# Substitutions in a minibinder against a rhodanese-like protein

Our target is a rhodanese-like domain-containing protein from Taphrinales.

Target sequence: MSAAKKNWYDSFPTPKSIPAQVSPEVLREMMLESAQDEDTAFVVVDVRRTDFTESAIPGAVNIPAQSFFLSLATLAKIFGDRTVIFHCQSSLGRGTRCAAWYDDYLEEHKLEGQSAILTGGIKAWREKFPDCLMKIPEEA

Starting minibinder: MSIFEKIKELLEELNQEHAKYLNSRQAKIYKEFYKNILDDIEDKSEEEKKIYLEFYEEQLKIFQQ

Predicted starting complex, target first:
């Protein structure tokens, strides 16, 4: 973070949308219902960067928040009409902003997908479902 | 080698690591994303390309450390 600066998102637009919240319990149910599906109707996007350590939600795609806006159009194309569920550590900052950018993009381009925020982020997920985690490789 | 070529090589390495560590649905999403984002990156300024290079170098280190 630059000492002369502001925030990592200052060069990007301020998002307007307020996406829906999805609880860890609801996401867990969605995962269980899709366990046998070849493709899912949702995707979890973990926007952590330097704090993407220890564990993650199984199946999540890591797109660091700082690179998210630059990748937004391509991500919308790839994700299609899926519900995209964003999170960071607590989903109060980075995750909320990325979800709002994604929702703005969908609305502006009249696309059918959905944007949502995982309530409480990876912290809440680990607390509720400590046995449902994917290990992130660690430095030696 | 150009910044774009470095990014292309990094994404190929990332796909190889993903195939080792991730489930097939996860790995497929990354592969599709990388294929499409390369077309977009090719037309970016050199300064923007360096931003992508930094992010993908960081991600590769997760799997190779």
């Amino acid at each position: 973070m630059s000492a002369a600066k502001k925030n990592w998102y200052d060069s990007f637009p301020t998002p307007k949308s307020i996406p829906a919240q999805v609880s860890p319990e609801v996401l867990r149910e969605m995962m269980l219902e899709s366990a046998q599906d070849e493709d899912t109707a949702f995707v979890v996007v973990d926007v952590r960067r330097t704090d993407f350590t220890e564990s993650a939600i199984p199946g999540a795609v890591n797109i660091p928040a700082q690179s998210f806006f630059l990748s937004l159009a391509t991500l919308a194309k790839i994700f299609g009409d899926r519900t995209v569920i964003f999170h960071c550590q607590s989903s109060l900052g980075r995750g909320t902003r990325c979800a709002a950018w994604y929702d703005d993009y969908l609305e502006e381009h009249k696309l059918e997908g959905q944007s949502a925020i995982l309530t409480g982020g990876i912290k809440a997920w680990r607390e509720k479902f400590p046995d449902c985690l994917m290990k992130i490789p660690e430095e030696a | 080698m150009s910044i774009f070529e470095k990014i292309k090589e990094l994404l190929e390495e990332l796909n190889q690591e993903h195939a080792k560590y991730l489930n097939s649905r996860q790995a497929k999403i990354y592969k599709e994303f990388y294929k499409n984002i390369l077309d977009d990156i090719e037309d970016k300024s050199e300064e923007e390309k360096k931003i992508y290079l930094e992010f993908y170098e960081e991600q590769l280190k997760i799997f190779q450390q």

Every structure and binding outcome here is a computer prediction, and none has been measured in an assay.

## Y30L+E54L+E58K

Binder Y30 rests on target V61 and hydrogen-bonds to N62's backbone, while binder E54 and E58 form salt bridges with target R49. This variant is predicted to bind far less tightly than the start, which remains our working design. The binder docks differently, with K58 against target F52, I136 and E139. Removing both acids and the tyrosine plausibly unmoors it.

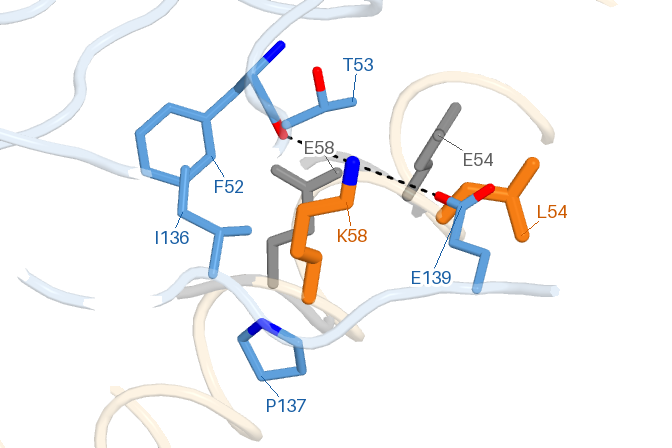
E58K and E54L near target F52, I136 and E139, with the old binder overlaid on the new pose, old side chains gray, new ones orange and target residues blue. Here and below, any dashes link polar atoms that lie close in one sampled model; the text follows the consensus of the predictions, so the two can differ.

## Y21F+F33Y

Binder Y21 has no lasting contact, whereas F33 nestles among target I63, S71, T74, L75 and I78. With these substitutions, binding is expected to be much poorer. No reliable complex emerges, so contacts cannot tell us why.

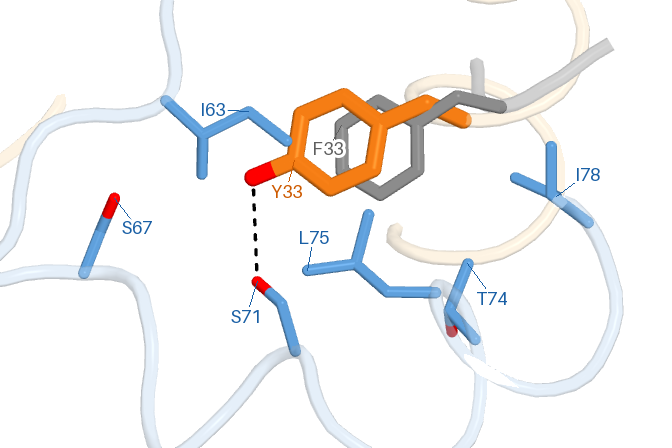
F33Y among target I63, S71, L75 and I78.

## L22K+Y52L

The binder's loop residue L22 touches target M134, and its Y52 leans on target L70 and hydrogen-bonds to that backbone. Here's my read: probably no real difference in predicted affinity, so we keep the start. K22 lets go, but L52 still covers target L70, and binder K44 picks up the backbone bond, perhaps compensating.

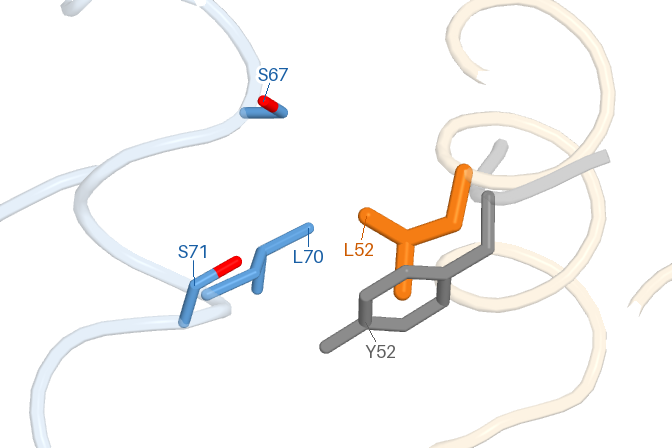
Y52L beside target S67, L70 and S71.

## Y30Q+F55D+I62L

Binder Y30 covers target V61. In helix 3, F55 meets target R49, Q66 and S67, and I62 meets target F52. This variant is predicted to bind far more weakly. D55 pairs with target R49 and L62 retains target F52, but binder E58 loses its salt bridge. Q30 keeps the backbone bond to target N62 while uncovering V61. I suspect the new polar contacts cannot repay the lost aromatic packing.

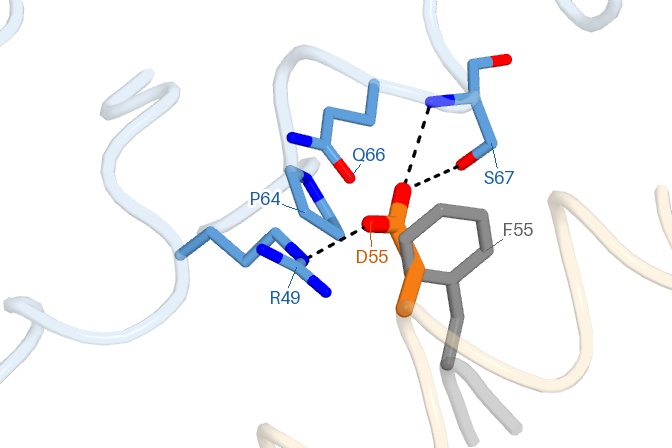
F55D with target R49, P64, Q66 and S67.

## N23S+Q26L

Binder N23 grazes target G59, while binder Q26 lies against it and hydrogen-bonds to target A60's backbone. If we change both, binding is expected to be much poorer. The binder's placement becomes uncertain, leaving no structural explanation and no way to blame either substitution.

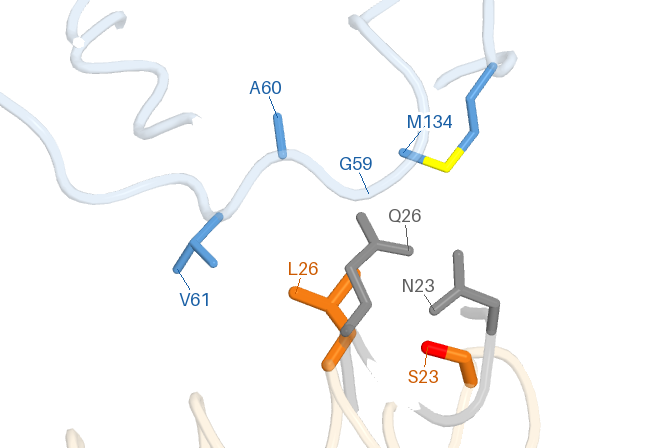
Q26L and N23S near target G59, A60, V61 and M134.

## K28R+E54D

Binder K28 skims target D39, and binder E54 pairs with target R49. My read of the prediction is a probable loss in affinity. R28 gains a salt bridge to target D39 and a bond to E38's backbone, but D54 falls out of contact. In this setting, the shorter acid may give up more than the arginine adds.

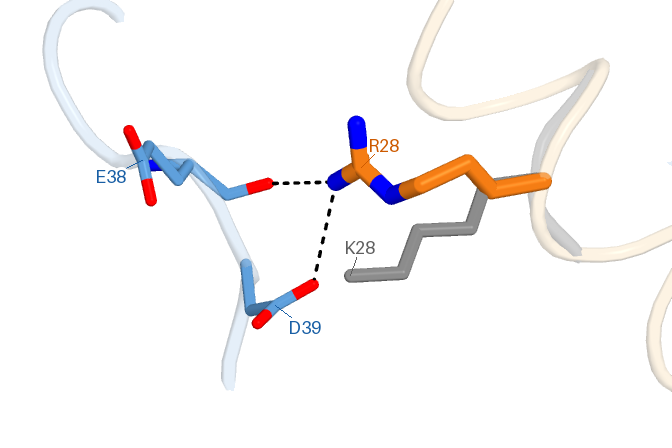
K28R beside target E38 and D39.

## D40E+E48D

Binder D40 brushes target L70 and T74, while binder E48 has no regular partner. This variant is predicted to bind less tightly. The longer E40 hydrogen-bonds to target T74 and binder D48 stays unengaged, so the contacts don't explain the decline.

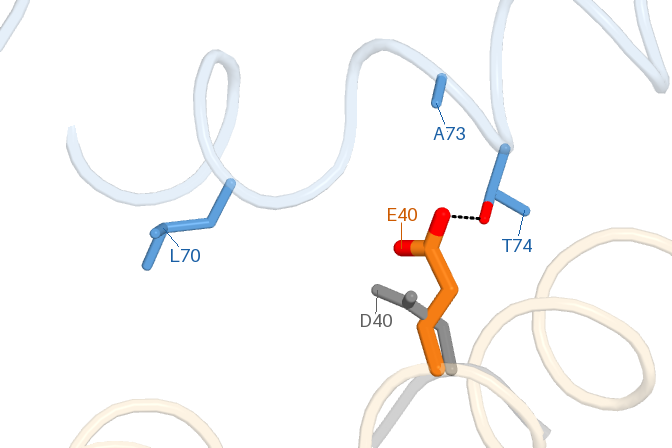
D40E near target L70, A73 and T74.

## I51V+Y52F

In the binder's helix 3, I51 just reaches target L70, and Y52 bonds to that residue's backbone. With this pair, binding is expected to be poorer. Both new side chains lie against L70, but phenylalanine lacks the bonding hydroxyl. That may matter because, unlike in the Y52L variant, binder K44 doesn't step in.

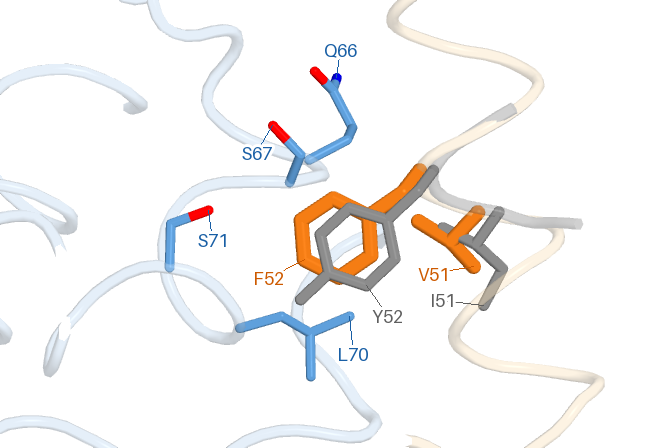
Y52F and I51V beside target S67, L70 and S71.

## Y21F+Q26L+F55V

Binder Y21 is unengaged, Q26 bonds to target A60's backbone, and F55 lies across target R49, Q66 and S67. Here's my read: a predicted gain in affinity, and this becomes our working design. F21 finds target P137, L26 spans target G59, V61 and M134, and V55 settles on target P64. Binder K44, E48 and I51 also engage around target S67 and L70.

Leucine suits that nonpolar patch, and the smaller valine may let helix 3 sit closer. Yet Y21F and Q26L each appeared in a much poorer variant, so the credit goes to the combination.

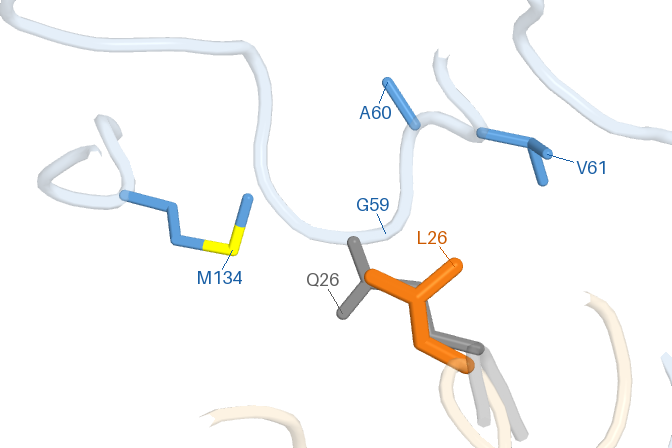
Q26L with target G59, A60, V61 and M134.

## F33Y+I37V+E58K

Binder F33 and I37 both lean on target S71 and T74, and binder E58 pairs with target R49. As modelled, this variant binds far less tightly than the new working design. Y33 adds a hydrogen bond to target S71, but V37 loses touch, and K58 trades the salt bridge for a bond to target F52's backbone. Placing positive charge near an arginine is a plausible cost.

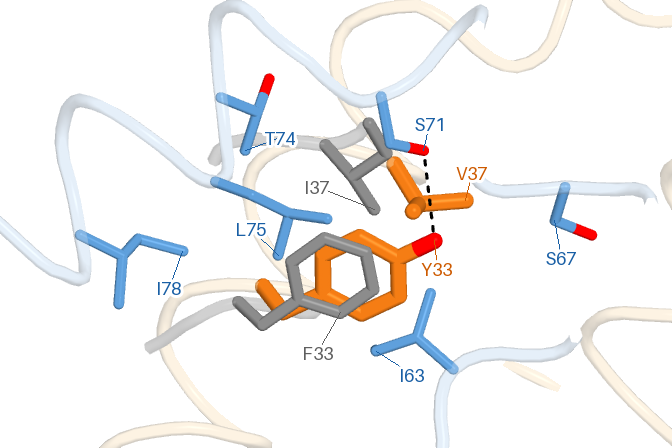
F33Y and I37V near target I63, S71, T74 and L75.

## L22M+L26I+Q59S

Binder L22 grazes target M134, which binder L26 also contacts, while Q59 hydrogen-bonds to target N62's backbone and side chain. After these changes, binding is expected to be much poorer. M22 reaches target M134 as I26 leaves it, and S59 loses its hold on target N62. Serine is presumably too short to replace glutamine here.

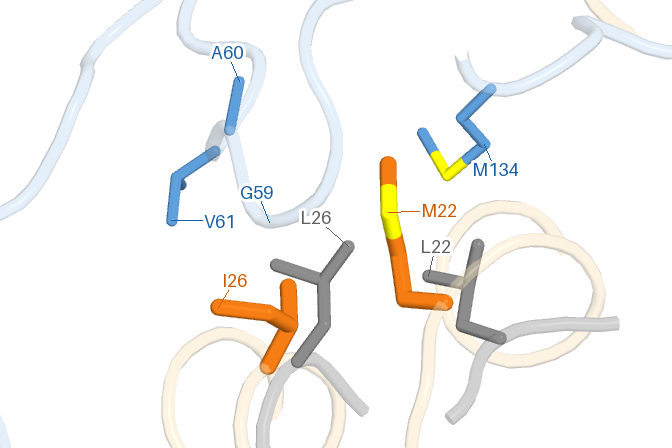
L26I and L22M beside target G59, V61 and M134.

## R25N+I62F

Binder R25 bonds to target D37's backbone, and binder I62 sits on target F52. I read this as a loss in predicted affinity. N25 disengages, and F62 only brushes its neighbors. The asparagine may lack reach, and the ring may fit poorly where isoleucine sat.

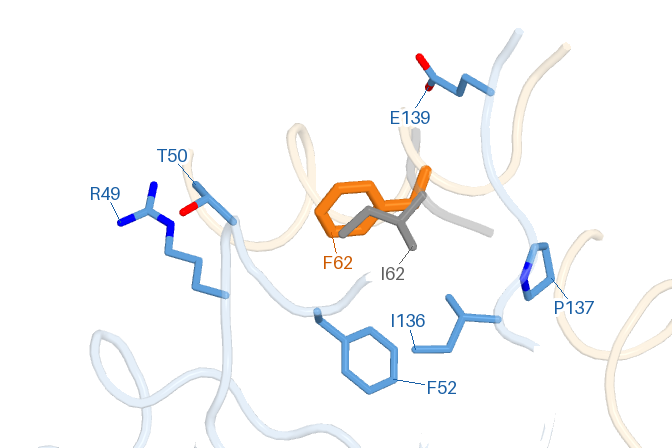
I62F near target R49, F52, P137 and E139.

## L22K+E58D

Binder L22 has only a glancing contact with target M134, and binder E58 pairs with target R49. This variant is predicted to bind more tightly, and we carry both substitutions forward. K22 reaches target A140, while D58 keeps the salt bridge and also contacts target T50. Binder V55 now meets target R49 and S67, although binder E54 loses its bridge. The shorter acid may draw helix 3 inward, but we can't separate its effect from the lysine's.

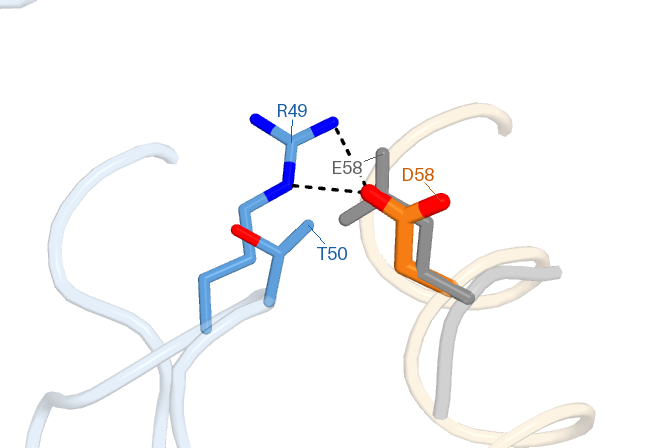
E58D with target R49 and T50.

## E32D+F33Y+E48Q

Binder E32 touches target I78, F33 fills the patch around target I63 and L75, and E48 rests on target L70. If we substitute all three, binding is expected to be comparable, so the working design stands. D32 loosens, Q48 holds its contact, and Y33 keeps the ring's packing while bonding to target S71. Tyrosine therefore seems tolerable here, and its earlier setbacks may reflect the accompanying substitutions.

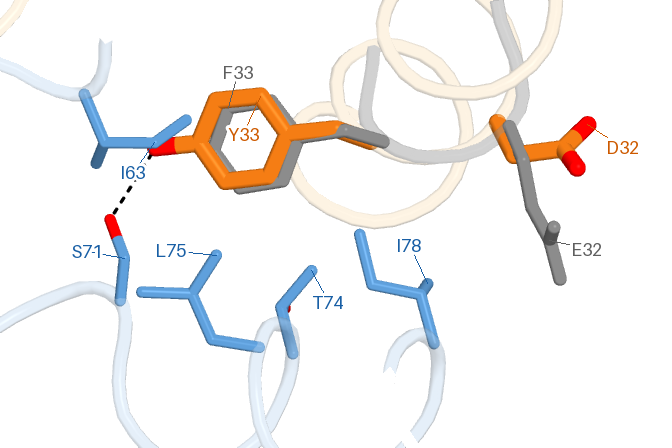
F33Y and E32D near target I63, S71, L75 and I78.

## N23S+E54D+E57Q

Binder N23 bonds through its backbone to target E138, E54 now only skims target R49, and E57 is free. My read is no real change in computed affinity, and we adopt none. S23 loses its bond, while D54's backbone gains one to target R49. Shortening binder position 54 may cost little now that its salt bridge is already gone.

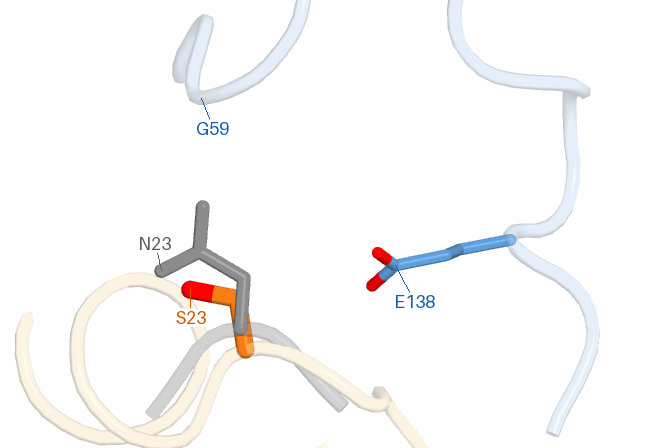
N23S near target G59 and E138.

## F33M+I62V+F63Q

Binder F33 lies against the target helix from S71 to I78, while binder I62 and F63 share target F52. This variant is predicted to bind far less tightly. The binder shifts, M33 loses target S71 and T74, and neither V62 nor Q63 holds target F52. Weakening two hydrophobic anchors together is the likely reason.

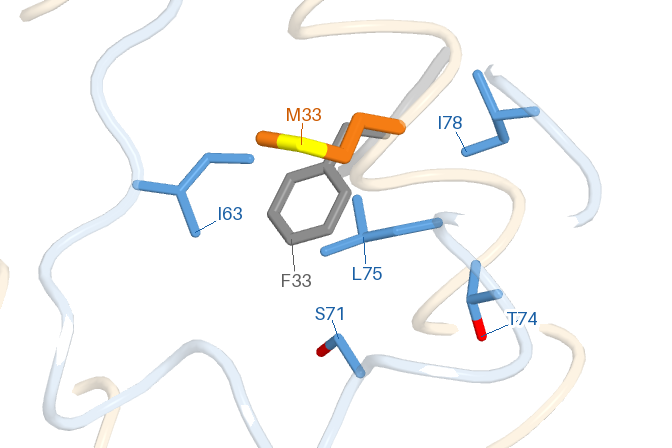
F33M among target I63, S71, T74, L75 and I78.

## K22R+E54S

Binder K22 contacts target A140, and binder E54 lightly touches target R49. With these substitutions, binding is expected to be similar, so we keep the working design. R22 adds hydrogen bonds at target E138 and A140, and S54 bonds to target R49. Such bonds may merely replace ones made with water.

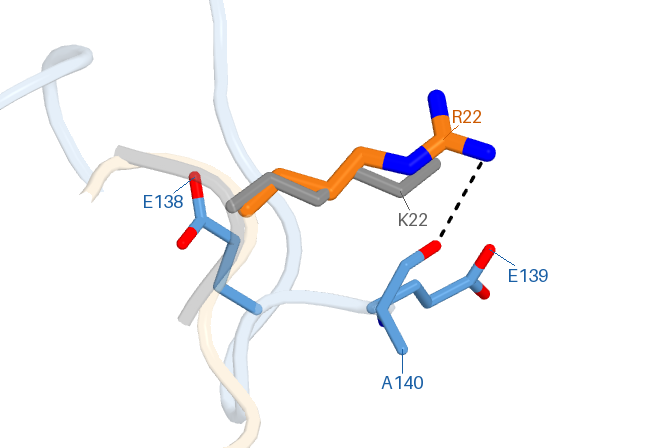
K22R beside target E138, E139 and A140.

## I37T+K44L

Binder I37 leans on target S71 and T74, and binder K44 bonds to target L70's backbone. Here's my read: much the same predicted affinity, and neither is carried forward. T37 makes only faint contact and L44 nothing lasting, suggesting both original contacts are dispensable in this design.

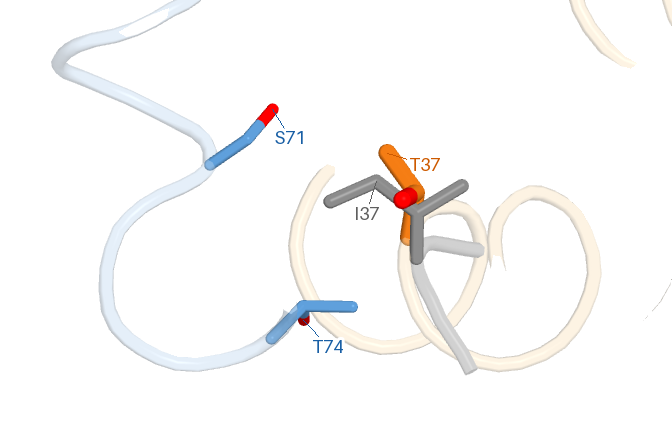
I37T beside target S71 and T74.

## K20A+I29V+Y52E

Binder K20 brushes target E139 and A140, and I29 covers target V61. Binder Y52 rests on target S67 and L70, with hydrogen bonds to L70 and S71. This variant is expected to bind far more weakly. No dependable arrangement is predicted, so I can only guess that swapping the ring for a charge, or trimming I29, removes needed packing.

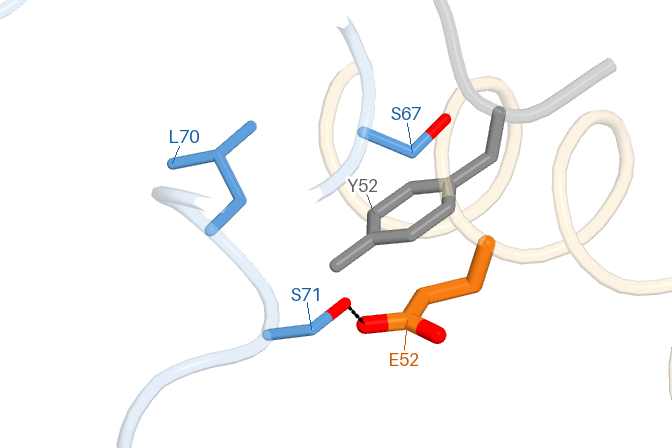
Y52E near target S67, L70 and S71.

## Y21F+L22K+Q26L+F55V+E58D

Our best design overall carries these five substitutions. It is predicted to bind far better than the start, with a confidently modelled interface.

Final sequence: MSIFEKIKELLEELNQEHAKFKNSRLAKIYKEFYKNILDDIEDKSEEEKKIYLEVYEDQLKIFQQ

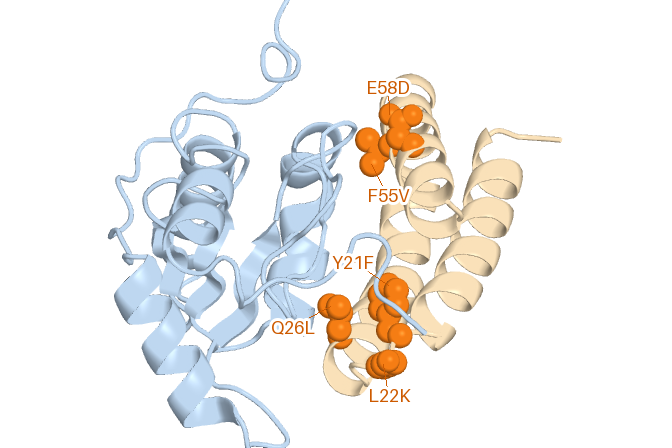
The whole final complex, with the target pale blue, the binder pale orange and side chains that differ from the start as orange spheres.

So what does this target want? Substitutions came in groups, so each position's role is an inference. On the binder's helix 2, the predictions favor a nonpolar face: L26, I29 and Y30 around target V61, and an aromatic ring at 33, phenylalanine or tyrosine, against target I63, L75 and I78.

On helix 3, they favor tyrosine at 52 beside target L70 and S71, a compact valine at 55 over target P64, and an acid at 58 for target R49, with aspartate in the best design. They also favor glutamine at 59 to reach target N62, and hydrophobic I62 and F63 against target F52.

Binder positions 22, 44 and 57 look more forgiving, as does 54 once its salt bridge is gone. The predictions argue against positive charge at 58, shortening 59, or making the aromatic anchors at 30, 52 and 63 polar, and they give little reward for simply adding hydrogen bonds around the rim.